# Edits to a nanobody against Tetragenococcus muriaticus DNA ligase

Target sequence from the DNA ligase: MAEVDSVFKDQTVVLTGKLNHYTRADAKNRIENLGGKVTESVSQSTDIVVAGEDAGSKLTKAQDLNITVWNEDQMVEAFEDSST

Starting nanobody: QVQLQESGGGLVQTGGSLRLSCKASGRTLLLNAIAWSRQAPGKQREFVASINVAFGFTYYSGSVKGRFTVSRDNAKETVYLQMNDLKPEDSAVYYCAADVPGKRRRRGGDYDYWGRGTQVTVSS

A model of the two together, with the target as the first chain:
């Protein structure tokens, strides 16, 4: 397989809120397989926050830091575009 | 590819209102945000407002907060900028812009796609 060209490659991702199609563990594993890093805290180094239902203060922090915010459906779409 | 097309600009009196539209087409599913920026002659382009595609969160520059409203329709093809209580300082070319996730962290200047702009002129 050629090197994966993924939106997640070398990206720091935070998962927050309730996901409907993935458990957080499964989403983490998939993001890591695509070259991303999953962390628990939103910081200046965070590239993407994936927010499910009832996402709370981590989503608010992402807005304040102008970090990319996706819903779960967008994450799933990105998995499909980035699968190899 | 994402294409953005602005419309709704024109001439309006001070205190008046105007609504701009931005139609987005192409592969829009992975966009993070759609935003409005503006540029007056001799000035740098400045951020006006943005709306997050996923959740509809909005952000406004201090100069327009309380007067402008950004919104998106249910079809997700069009983003609007409702501009109320317009002032001569709001006169500018208004641009629609959009970003994809990941590498874009600066507000106002780091968008991946830009429209051609629409002129808004606010007279005394």
């Amino acid at each position: 397989m050629a090197e994966v060209d993924s939106v997640f490659k070398d990206q720091t991702v935070v998962l927050t809120g309730k996901l409907n199609h993935y458990t957080r563990a499964d989403a983490k594993n998939r993001i890591e397989n695509l070259g991303g890093k999953v962390t628990e805290s939103v910081s200046q180094s965070t590239d993407i926050v994936v927010a499910g239902e009832d996402a709370g203060s981590k989503l608010t922090k992402a807005q304040d830091l102008n970090i990319t915010v996706w819903n779960e459906d967008q994450m799933v779409e990105a998995f499909e575009d980035s699968s190899t | 590819q994402v294409q953005l097309q602005e419309s709704g600009g024109g001439l309006v009196q001070t205190g008046g209102s105007l609504r701009l539209s931005c139609k987005a087409s192409g592969r829009t599913l992975l966009l993070n945000a759609i935003a409005w920026s503006r540029q007056a002659p001799g000035k740098q382009r400045e951020f006006v407002a943005s709306i997050n595609v996923a959740f509809g969160f909005t952000y406004y520059s201090g100069s327009v907060k309380g007067r402008f409203t950004v919104s998106r329709d249910n079809a997700k093809e069009t983003v609007y900028l409702q501009m109320n209580d317009l002032k001569p300082e709001d006169s500018a070319v208004y641009y629609c812009a959009a970003d994809v996730p990941g590498k874009r962290r600066r507000r106002g200047g780091d968008y991946d796609y830009w429209g051609r702009g629409t002129q808004v002129t606010v007279s005394s």

The site spanned the target's loop at N66–N71, helical residues from Q74 to D81, and neighbors including V7, Q11, I48, L59 and Q63. All three nanobody CDRs contributed. Numbering is sequential along each chain. All structures and binding changes described here were computed, not measured.

## Step 1: A54P, P101L, R105Q

With A54P, P101L and R105Q, the modelled complex seemed far more loosely bound than the baseline, initially the starting design. A54 had rested against target W70 and N71, P101 against target I48, T68 and W70, and R105 had paired with target D47. No reliable pose emerged, leaving altered loop shape and lost charge as possible causes.

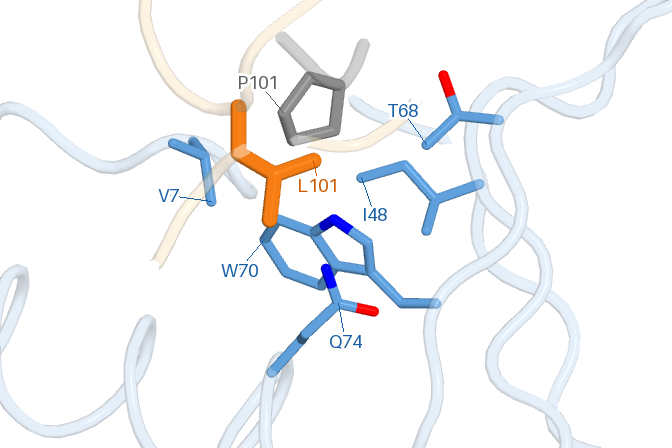
P101L overlaid on the earlier pose near target I48, T68 and W70, with the old side chain gray, the new orange and target residues blue. Throughout, dashed lines are the polar contacts of just the one model drawn; the text follows the consensus of the predictions, so the two can differ.

## Step 2: F57Y

The predicted outcome of F57Y for target engagement was a loss. In CDR2, F57 had lain against target L59 and Q63. The variant could not be placed confidently; the added hydroxyl may have suited this partly nonpolar patch poorly.

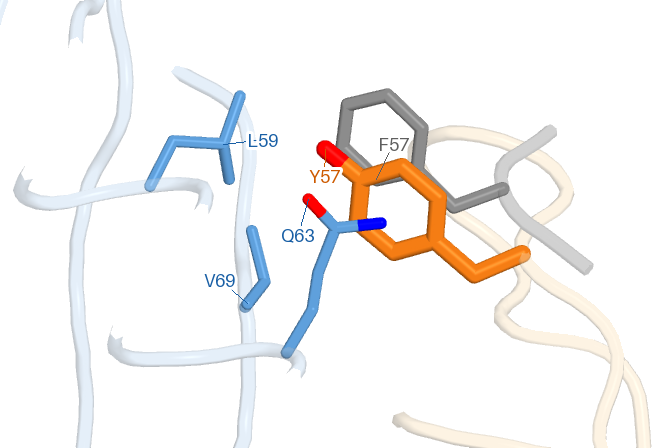
F57Y near target L59, Q63 and V69.

## Step 3: N52Y, R105Q

Set against the baseline, the N52Y, R105Q variant had inferior predicted binding. The edits replaced a compact amide hydrogen-bonded to the target's V69 backbone and removed the charge facing target D47. Either could have mattered, and the pose was uncertain.

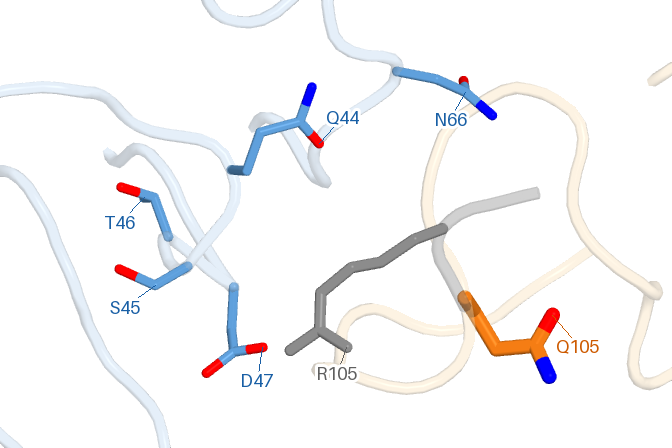
R105Q overlaid on the earlier pose near target D47 and N66.

## Step 4: L30K, G102R, R106Y

L30K, G102R and R106Y together were predicted to be detrimental to binding. L30 had packed against target W70, E77 and A78, whereas G102 and R106 only grazed the target. Charging a packed leucine position was a plausible cost, though no dependable pose supported this.

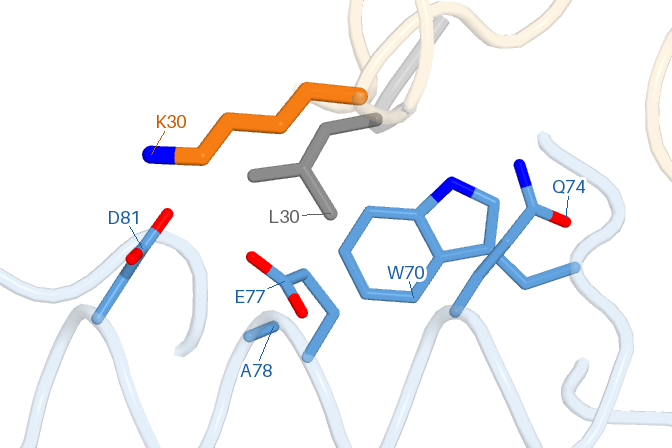
L30K overlaid on the earlier pose near target W70, E77 and A78.

## Step 5: N52Q

With N52Q, the modelled complex seemed more loosely bound. Glutamine retained the hydrogen bond to the target's V69 backbone, so the contacts did not explain the loss. Its extra methylene may have made that bond's geometry less comfortable.

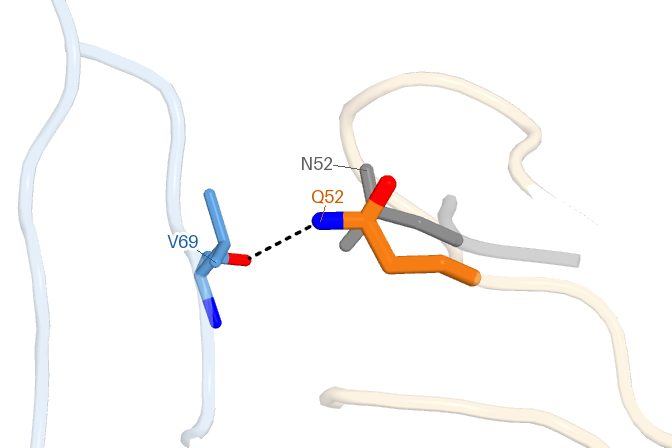
N52Q beside target V69.

## Step 6: N32R

The computed outcome of N32R was a large loss of engagement. In CDR1, N32 had touched target T68 and hydrogen-bonded to the backbone of target V69. The variant's placement was unresolved, but a long, charged arginine probably could not reproduce that close fit.

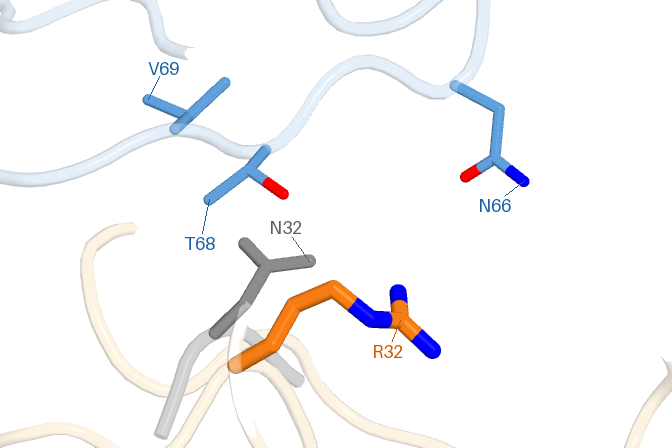
N32R near target N66, T68 and V69.

## Step 7: G102Q

The G102Q variant was essentially indistinguishable from the baseline in predicted binding. Glycine at this CDR3 position had skimmed target Q11, D47 and T68; glutamine reached target V7. There was apparently room for a side chain, but the starting design remained the baseline.

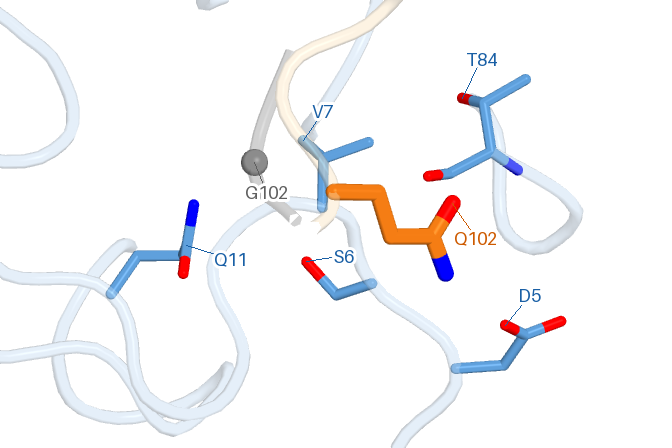
G102Q near target V7 and Q11, with the old binder overlaid on the new pose.

## Step 8: L31Y

L31Y was predicted to be detrimental to binding. L31 had hydrogen-bonded to target Q74 through its backbone, and the variant had no trustworthy pose. Tyrosine has the same backbone atoms, so its bulk may have acted indirectly on CDR1's shape.

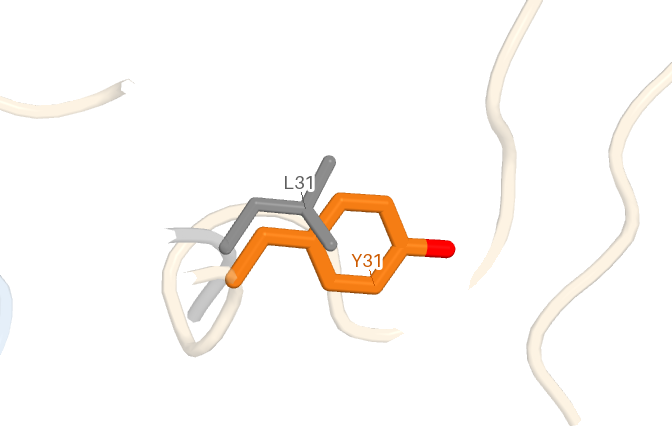
L31Y, with no target residue close enough to be drawn.

## Step 9: F55M, G102A, K103R

With F55M, G102A and K103R, the modelled complex seemed more tightly bound, and this became the baseline. Flexible M55 kept phenylalanine's contacts with target A51, V69 and N71 and added target L59. Positions 102 and 103, previously marginal, now engaged: the A102 backbone hydrogen-bonded to target Q11, while R103 formed a salt bridge with target D5 and a hydrogen bond to the target's S6 backbone.

Elsewhere, binder L30 gained packing on target Q74 and binder R107 paired with target D47, while binder R27 lost its bridge to target E77. No single edit could be credited.

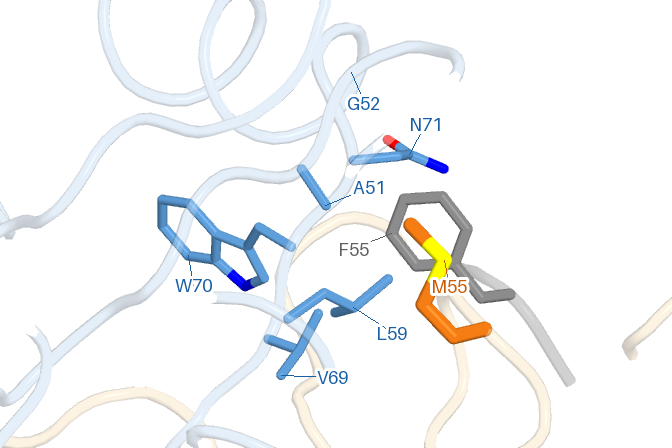
F55M among target A51, L59, V69 and N71.

## Step 10: L29F

The predicted outcome of L29F was improved engagement, and it was carried forward. Phenylalanine kept the backbone hydrogen bond to target Q74 and extended leucine's packing from target E77 to A78 and D81. The broader ring probably covered this helical face better. Neighboring binder L30 exchanged target Q74, E77 and A78 for V7.

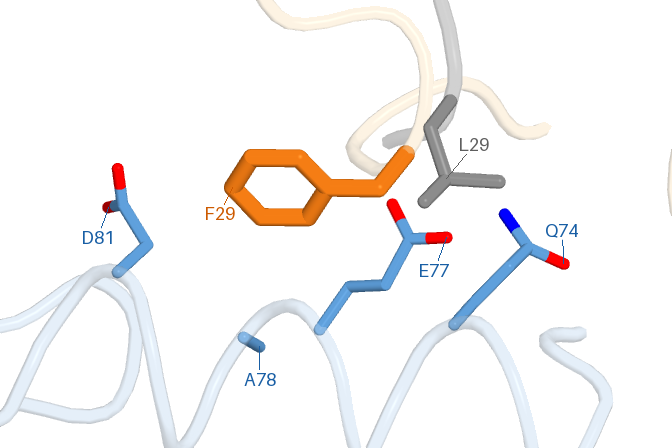
L29F beside target Q74, E77, A78 and D81.

## Step 11: F29K, L31E, P101S

Against the new baseline, the F29K, L31E, P101S variant had far inferior predicted binding. It removed the ring on the target helix, charged a CDR1 position bonded to target Q74, and replaced the proline against target I48, T68 and W70. Lost nonpolar packing was a possible cause, but the pose was unreliable.

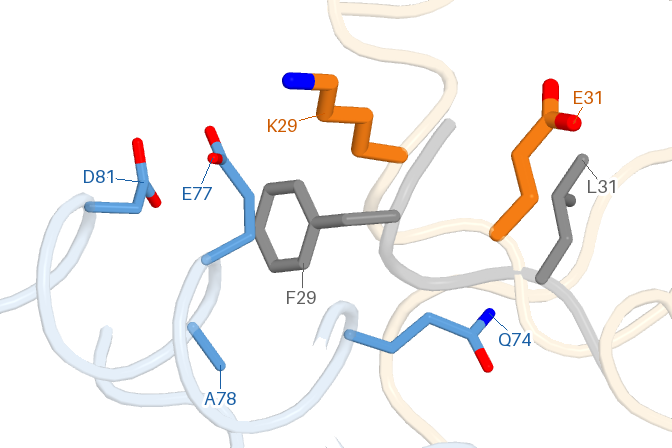
F29K and L31E near target Q74, E77, A78 and D81.

## Step 12: R27E, F29Y, Y59F

R27E, F29Y and Y59F together were predicted to be strongly detrimental. E27 placed a negative charge near target D81, where arginine had formed a salt bridge. Y29 kept the earlier contacts and added a hydrogen bond to that aspartate, while binder position 59 lost its faint contact with target Q63. Repulsion was the likeliest explanation, though it was not isolated.

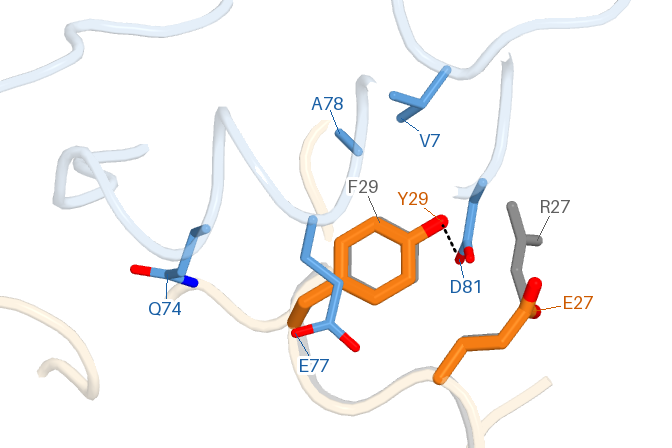
F29Y and R27E near target E77, A78 and D81.

## Step 13: R27F, N32D, Y59H

With R27F, N32D and Y59H, the modelled complex seemed much more loosely bound. Phenylalanine could not replace the salt bridge to target D81, and aspartate lacked the amide donor that may have served the target's V69 backbone. Y59 had only brushed target Q63. Without a settled pose, these effects could not be separated.

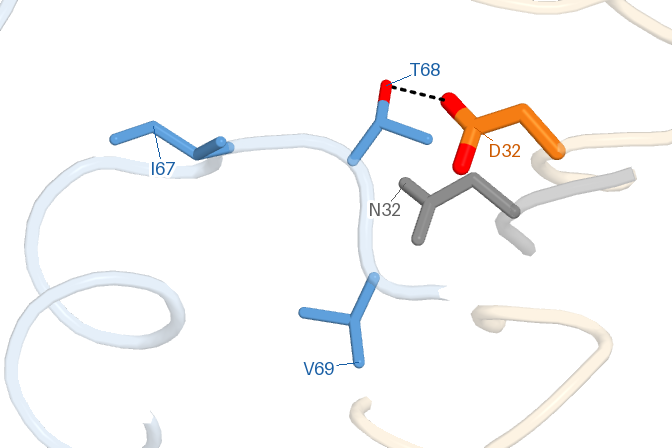
N32D near target I67, T68 and V69.

## Step 14: L31I, Y59R

The computed outcome of L31I with Y59R was improved engagement, and both entered the baseline. I31 preserved the backbone hydrogen bond to target Q74. In CDR2, R59 went beyond tyrosine's light touch, hydrogen-bonding to the target's Q63 backbone and to target N66. Arginine's reach and donor groups plausibly helped, although isoleucine may also have contributed.

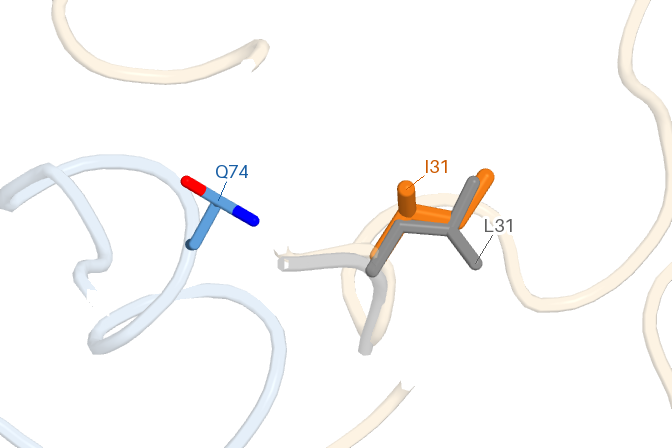
L31I beside target Q74.

## Step 15: I31F, N32S

The I31F, N32S variant was far inferior to the baseline in predicted binding. Both positions kept their contacts, with target Q74 and with target T68 and V69, respectively. However, binder N52 lost its hydrogen bond to the target's V69 backbone, and binder A54 now packed on that valine. This suggested that CDR1 changes could disturb how CDR2 sat.

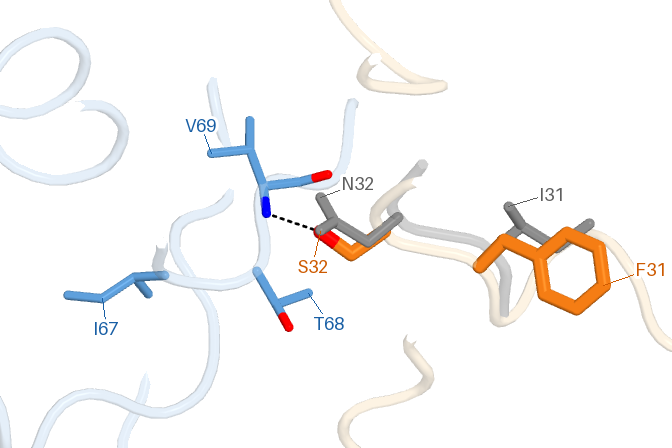
N32S and I31F near target I67, T68 and V69.

## Step 16: L30V, N52S

L30V and N52S together were predicted to be strongly detrimental. V30 kept its backbone hydrogen bond to target W70 but packed against that tryptophan instead of target V7. S52, perhaps too short, lost the bond to the target's V69 backbone and made no steady contact. Binder A54 again gained packing on target V69.

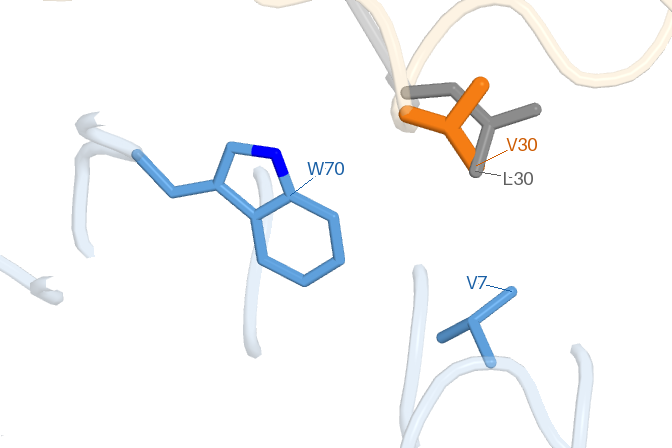
L30V near target V7 and W70.

## Final design

The best design came from step 14, with far better predicted binding than the start and a confidently modelled interface. It carried L29F, L31I, F55M, Y59R, G102A and K103R.

Final sequence: QVQLQESGGGLVQTGGSLRLSCKASGRTFLINAIAWSRQAPGKQREFVASINVAMGFTRYSGSVKGRFTVSRDNAKETVYLQMNDLKPEDSAVYYCAADVPARRRRRGGDYDYWGRGTQVTVSS

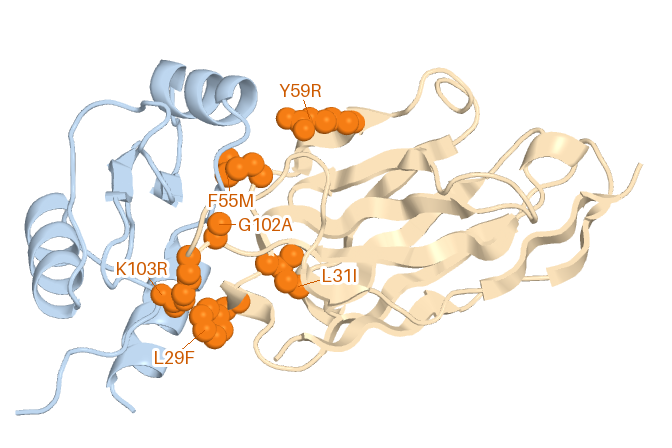
The final complex, with the target pale blue, the binder pale orange and changed side chains as orange spheres.

## What the target wanted from a binder

The predictions favored asparagines at binder positions 32 and 52, both hydrogen-bonded to the target's V69 backbone. Along the target's Q74–D81 stretch, they favored phenylalanine at 29, a positive R27 facing the aspartate, and backbone hydrogen bonds from 29 and 31, with aliphatic side chains at 30 and 31.

Binder A54, M55, F57 and P101 supplied nonpolar packing around target I48, A51, L59 and T68–N71. At the edges, the favored design had arginines at 59 and 103 reaching target backbone, and alanine at 102 near target Q11. Several of these preferences rested on combined edits.

The predictions argued against replacing either asparagine, aromatic rings at binder 31, tyrosine at 57, and negative charge facing target D81.